Reshaping a minibinder against a bacterial LytTR-type protein

A tyrosine on a strand of the target, a bacterial HTH LytTR-type domain-containing protein, offered a binder both a ring to lie against and a hydroxyl to hydrogen bond with. All structures here were predicted, and every verdict on binding was calculated from them, with nothing measured.

Target sequence: MKVECKISADYKEPYAVLYINRMTPAVTEIISMLEKEDTVSLTLIATKERKTYFIKPEDISLVRTEGREIVCYDKLKNRYLVDKPLYELENILDTHFVRISKSTIVNINQICHVEASFNGTMELVMKNGVTDYISRSFRKGFKERLGLK

Starting minibinder: SNNRVDVYITDDGEVEVYMEIDEGMSKKSLKFRIKVLQALLIVVPNNPKQEKELFDLIEYIFKILRKQ

Structure prediction before any mutation:
């Protein structure tokens, strides 16, 4: 018989109670993740080669439509499939992400440079080498987000 | 309570999560719930139904959080 006693006038901080049969490596990892004092990271759930990956926002380069798929490229140029449309991802991803077209959302912190493209469009080059174009209607918002004139 | 999340985990990786979710919750409480659900994705990699349920709930909480 086990009695659990928590002595506090009132719990002001969020907490979790885990009901387990025994301590396992998986449970230890869960506890470790929950005990970190860092803020919650907006983690993107993605798949590659039938495996599920948890991608931290700081590791995302861009997310875009490629054909009928929504894909995420990380800062090492790994390609993942995302089972969410861009409009939902735009609501999930934090303020470091900006929509540059109907098809693409980019991480501001992963931009290498922007250059003029032929036909007067703006080409965006990411640090991982992936490129895309900033569409005309998104250009103003992009420049404002980056502090460009 | 608003601050408590209860989680049951079996040896074979089945999970049951009990939490209250409400648009009036503090950002700290909502973020902690996301953190719990994300951690639980470690133990359900080959259970697509539970994986999707956890993912959908995470997305739901993020939508609430963004409105604040």
């Amino acid at each position: 018989m086990k009695v659990e006693c928590k002595i506090s006038a009132d719990y002001k901080e969020p907490y979790a109670v885990l009901y387990i049969n025994r301590m396992t490596p998986a449970v230890t990892e869960i506890i470790s993740m929950l005990e970190k004092e860092d803020t919650v990271s907006l983690t993107l759930i993605a798949t590659k080669e039938r495996k599920t990956y948890f991608i931290k926002p700081e590791d995302i380069s861009l997310v875009r439509t490629e054909g009928r798929e929504i894909v995420c490229y990380d800062k090492l140029k790994n390609r993942y499939l995302v089972d969410k449309p861009l409009y939902e991802l735009e609501n999930i991803l934090d303020t470091h992400f900006v929509r540059i077209s109907k098809s693409t959302i980019v991480n501001i912190n992963q931009i290498c440079h922007v250059e003029a493209s032929f036909n007067g469009t703006m080409e965006l080059v990411m640090k991982n080498g992936v490129t895309d174009y900033i569409s005309r209607s998104f250009r103003k918002g992009f420049k404002e987000r980056l502090g460009l004139k | 309570s608003n601050n408590r999340v209860d989680v049951y985990i079996t040896d074979d990786g089945e999970v049951e999560v009990y939490m209250e979710i409400d648009e009036g919750m503090s950002k700290k409480s909502l973020k902690f719930r996301i953190k719990v659900l994300q951690a639980l994705l470690i133990v359900v990699p080959n259970n697509p139904k539970q994986e999707k349920e956890l993912f959908d709930l995470i997305e739901y909480i993020f939508k609430i959080l963004r409105k604040q």

The binder's first strand paired with target Y15, V17 and that tyrosine, Y19. Its first helix lay against target I30, M33 and L34, and its second reached target L42, I45 and K84. Each mutant of the binder was compared with the reference, the best design up to that point, initially the starting sequence.

Relative to the reference, Q38M seemed to leave predicted complex formation unaffected. The glutamine, in the first helix, had hydrogen bonded to target T43, whereas methionine rested against target F54. Nonpolar contact may have made up for the lost bond.

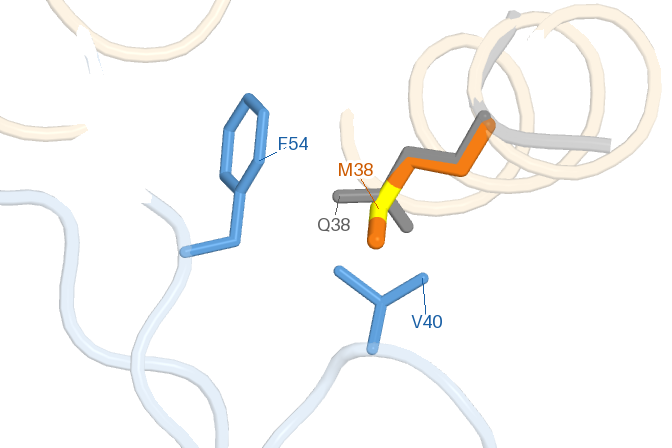
Q38M near target V40 and F54, with the old binder laid onto the new pose; close-ups show old side chains in gray, new ones in orange and target residues in blue. These views use one predicted model apiece and draw its polar contacts as dashes; the text counts only contacts that most of the models share.

The L41Y and I42V mutant was predicted to be about as good a binder as the reference. In the first helix, tyrosine kept the leucine's contact with target F54 but lost I45, while the shorter valine still reached target M33. Both retained a nonpolar surface, although opposing effects could also have cancelled.

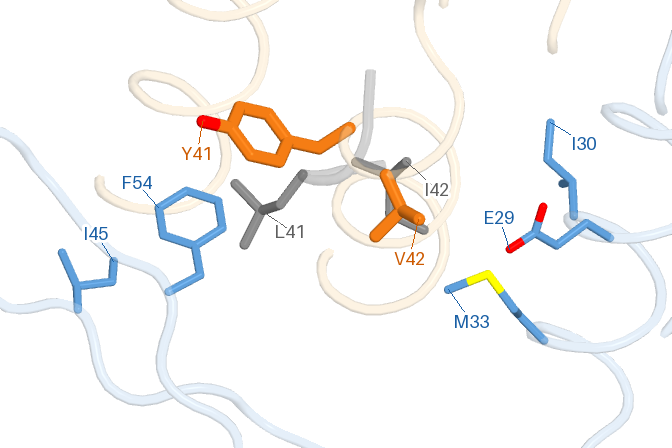
L41Y and I42V with target E29, I30, M33, I45 and F54.

The F32Y mutant should, by prediction, bind much as the reference did. Either ring, projecting from the first helix, covered target P14, Y15 and A16. The tyrosine added a hydrogen bond to the backbone of A16, perhaps only repaying the cost of taking its hydroxyl out of water.

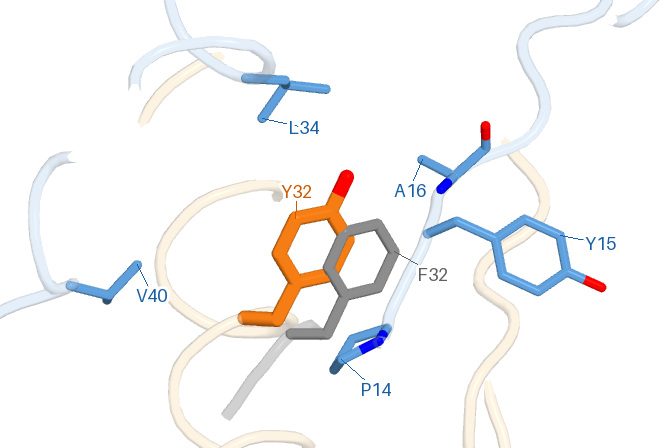
F32Y with target P14, Y15, A16, L34 and V40.

N3L neither helped nor hurt modelled binding appreciably. In the loop before the first strand, leucine gave up a hydrogen bond to the backbone of target Y11 and touched target K12 instead of E13. Main-chain pairing with target Y15 survived, and probably mattered more than the side chain.

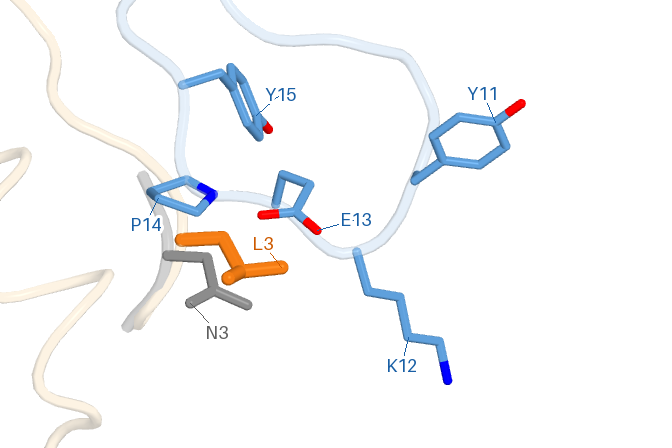
N3L beside target Y11, K12, E13, P14 and Y15.

For I9V with F32K, the computed result was far weaker binding. No reliable pose emerged. I9, on the first strand, had paired with target Y19 and leaned on I20, while F32 had covered target P14 to A16. Valine could preserve backbone bonds, so placing a charged lysine where a ring had been was the likelier culprit, but neither mutation was tested alone.

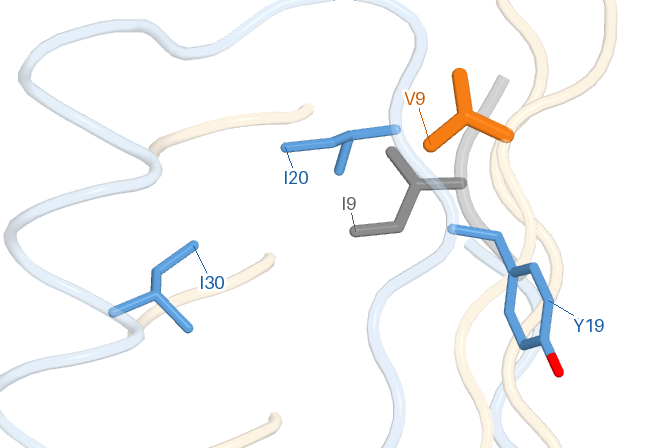
I9V with target Y19, I20 and I30.

Combining I34N and V36I made the binder's predicted hold far looser. The complex could not be modelled with confidence. In the first helix, I34 had made no consistent target contact, and V36 had touched target L34. Asparagine might have destabilized the helix, or isoleucine might have crowded a snug fit.

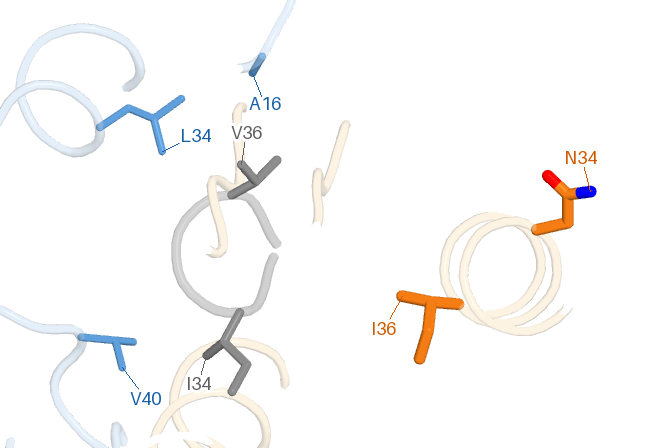
I34N and V36I laid onto the earlier pose, near target A16, L34 and V40.

Y8W with L41F seemed to favor complex formation in the predictions, and this mutant became the reference. Tryptophan, on the first strand, lay against target Y19 as tyrosine had, but offered a broader ring. Phenylalanine kept target F54 and exchanged I45 for T52, which the earlier tyrosine at 41 had not reached. Better aromatic packing at either site could have explained the gain.

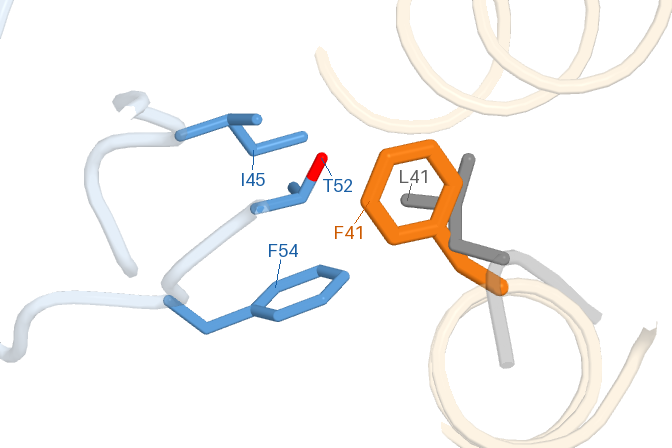
L41F among target I45, T52 and F54.

The D11N and Q38L mutant was a worse predicted binder than the reference. Neutralizing D11, in the loop after the first strand, removed a salt bridge to target R22 and left asparagine against target N21. Leucine kept the contact that Q38 now made with target F54, but lost the hydrogen bond to T43. Since Q38M had shed that bond harmlessly, the missing charge or leucine's branched shape seemed more plausible causes.

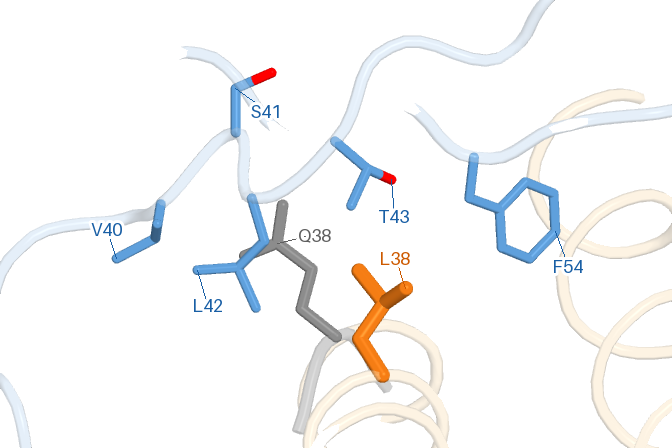
Q38L with target V40, S41, L42, T43 and F54.

The K31V and V36F mutant was expected to bind far less avidly than the reference. It yielded no trustworthy pose. These first-helix residues had rested on target V40 and L34, respectively. A second failure involving a larger residue at 36 suggested limited room there, although losing the long, helix-friendly lysine could also have contributed.

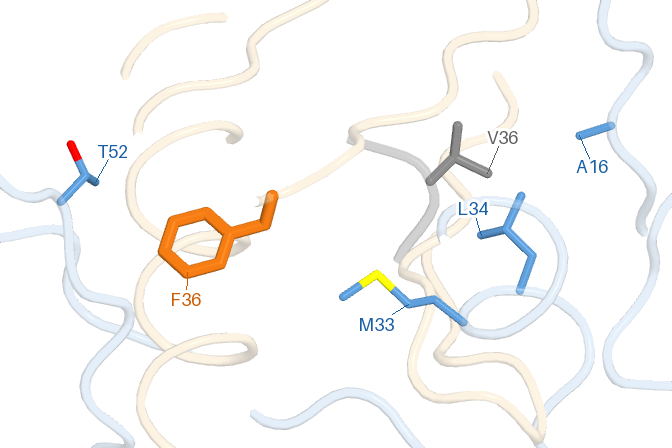
V36F laid onto the earlier pose, with target A16, M33, L34 and T52.

Q38M was evaluated again, now alongside W8 and F41, and made little difference to predicted binding. Methionine touched target T43 and F54 but could not reproduce the glutamine's hydrogen bond to T43. In both backgrounds, that bond appeared replaceable by a flexible nonpolar chain.

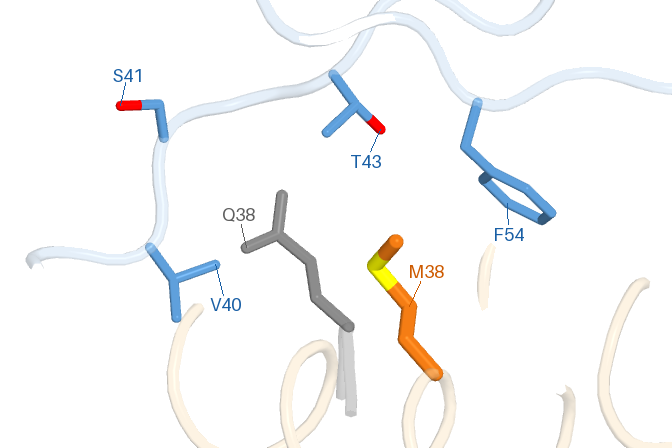
Q38M with target V40, S41, T43 and F54.

Weaker binding was computed for D6E with F32W. On the first strand, the longer glutamate still touched target Y19 but lost the aspartate's hydrogen bond to it. Tryptophan kept target P14 to A16, spread to I7, S8 and L34, and hydrogen bonded to the backbone of Y15. Those additions did not yield a net gain, perhaps because the bond to Y19 was worth more or the bigger ring fitted awkwardly.

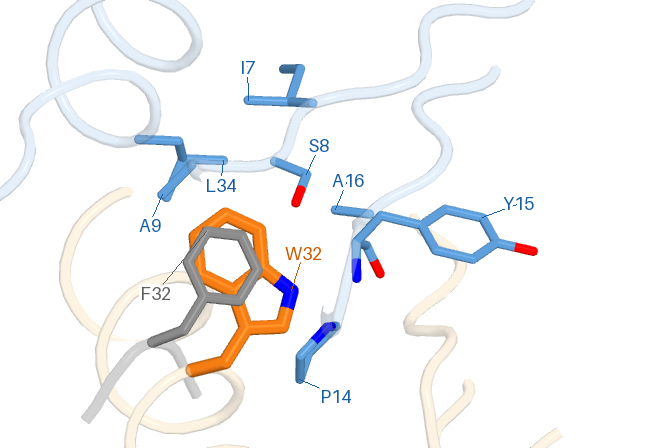
F32W with target I7, S8, A9, P14, Y15, A16 and L34.

With F55V, the binder's modelled hold on the target became far tighter, and the mutant took over as the reference. In the second helix, phenylalanine had touched target I45 and K84, while valine kept only I45. Elsewhere, binder K35 gained a salt bridge to target D38 and binder I42 reached target A26. Removing bulk may have let the helices settle better, though the contacts alone did not explain so large a gain.

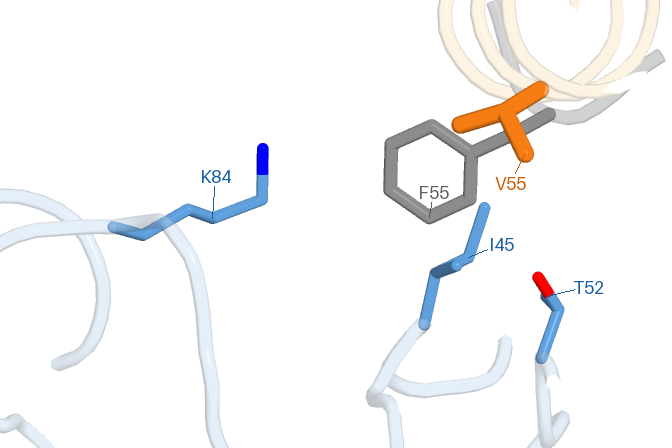
F55V with target I45, T52 and K84.

W8Y with I42K was predicted to disfavor complex formation relative to the reference. The restored tyrosine still lay on target Y19. I42 had nestled among target A26, E29, I30 and M33, whereas lysine formed a salt bridge with E29 and otherwise kept only M33. An ion pair may have been poor compensation for nonpolar packing, but the smaller ring at 8 could have shared the blame.

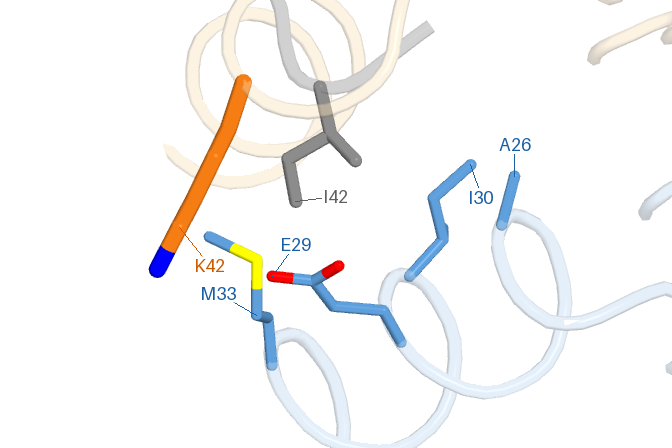
I42K with target A26, E29, I30 and M33.

The W8Y and S29V mutant was modelled as a far worse binder than the reference. Its placement on the target was too uncertain to read contacts from. Tyrosine at 8 had been compatible with docking before, so suspicion fell on position 29 in the first helix, where serine had only grazed target P14. A branched valine might have crowded that spot or strained the helix.

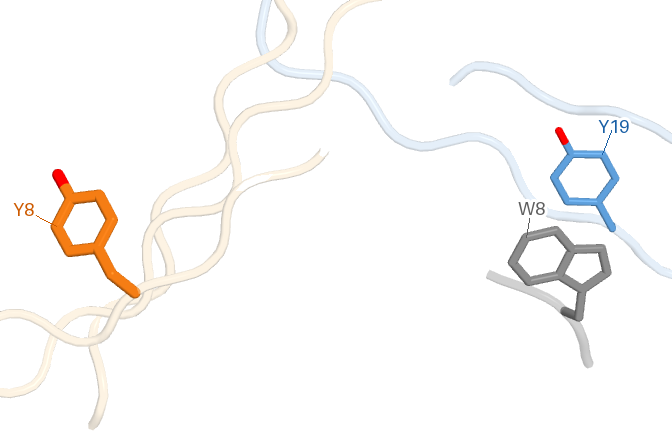
W8Y laid onto the earlier pose, beside target Y19.

The Q50L and F62Q mutant was predicted to bind less avidly than the reference. Both positions lay in the second helix, and neither residue at 50 engaged the target consistently. F62 had covered target L42, T43 and I45; glutamine kept L42 and hydrogen bonded to the backbone of T43, but lost I45. This largely nonpolar patch probably preferred the ring.

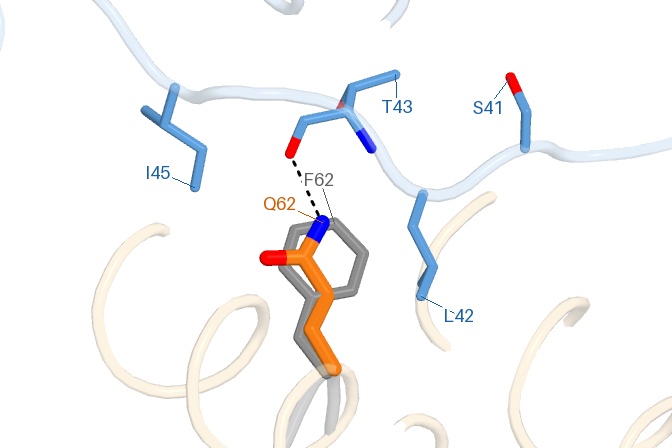
F62Q with target S41, L42, T43 and I45.

V5R, evaluated alone, badly hurt predicted binding. The valine had paired through its backbone with target Y15 and V17 while resting on A16. Arginine made no lasting contact, and the binder shifted so that its E16 and Y18 paired with target C5, bringing binder E16 near the like-charged target E4. A long, charged side chain apparently could not fit the original strand pairing.

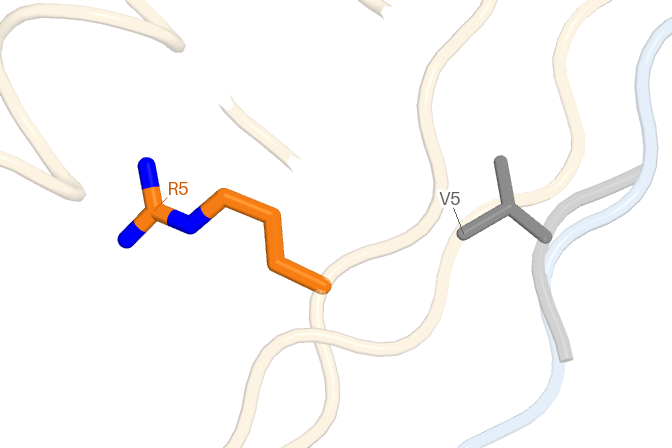
V5R, with the old binder laid onto the new pose and no target residue close enough to draw.

Far weaker binding was computed for F41Y with F62N. Tyrosine kept target T52 and F54 and added a hydrogen bond to T52, but the short, polar asparagine scarcely reached target L42 and I45. Tyrosine at 41 had appeared in a neutral mutant and glutamine at 62 in a weaker one, which pointed toward the loss of F62 without isolating it.

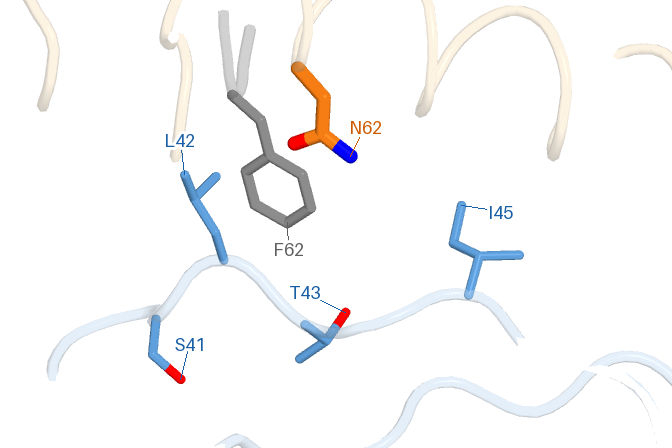
F62N with target S41, L42, T43 and I45.

The best design overall carried Y8W, L41F and F55V. It had a confidently modelled interface and was predicted to bind far better than the starting minibinder.

Final sequence: SNNRVDVWITDDGEVEVYMEIDEGMSKKSLKFRIKVLQALFIVVPNNPKQEKELVDLIEYIFKILRKQ

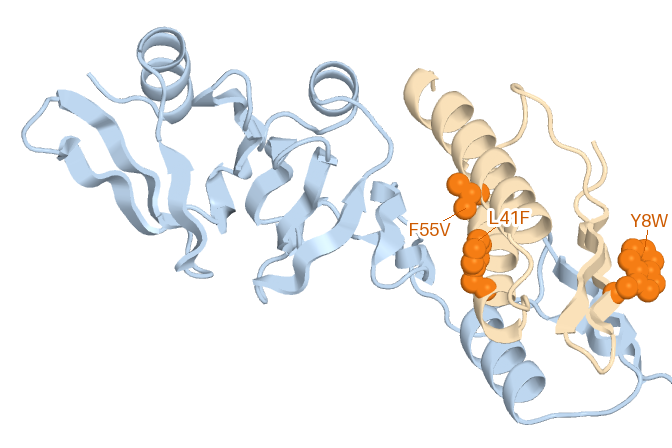
The final complex, with the target in pale blue, the binder in pale orange and side chains that differ from the start as orange spheres.

For this target, the predictions favored a binder strand paired with target Y15, V17 and Y19, with a small nonpolar residue at binder position 5 and no arginine there. Binder D6 and W8 engaged target Y19, through a hydrogen bond and an aromatic face. In the helices, the favored set was phenylalanine or tyrosine at 32 over target P14 to A16, valine at 36 against target L34, phenylalanine at 41 against target T52 and F54, and an aliphatic residue at 42 against target M33. Beside target I45, the predictions preferred a compact valine at 55, the clearest gain from a single mutation, and retention of the ring at 62.

Binder positions 3 and 38 tolerated leucine and methionine, respectively. The changes to avoid, with the caution that these came in paired mutations, were lysine at 32 or 42, polar amides at 62, and extra bulk at 29 or 36. Throughout, the predictions seemed to reward well-fitted nonpolar side chains around an intact strand pairing more than an added side-chain hydrogen bond or salt bridge at the mutated position.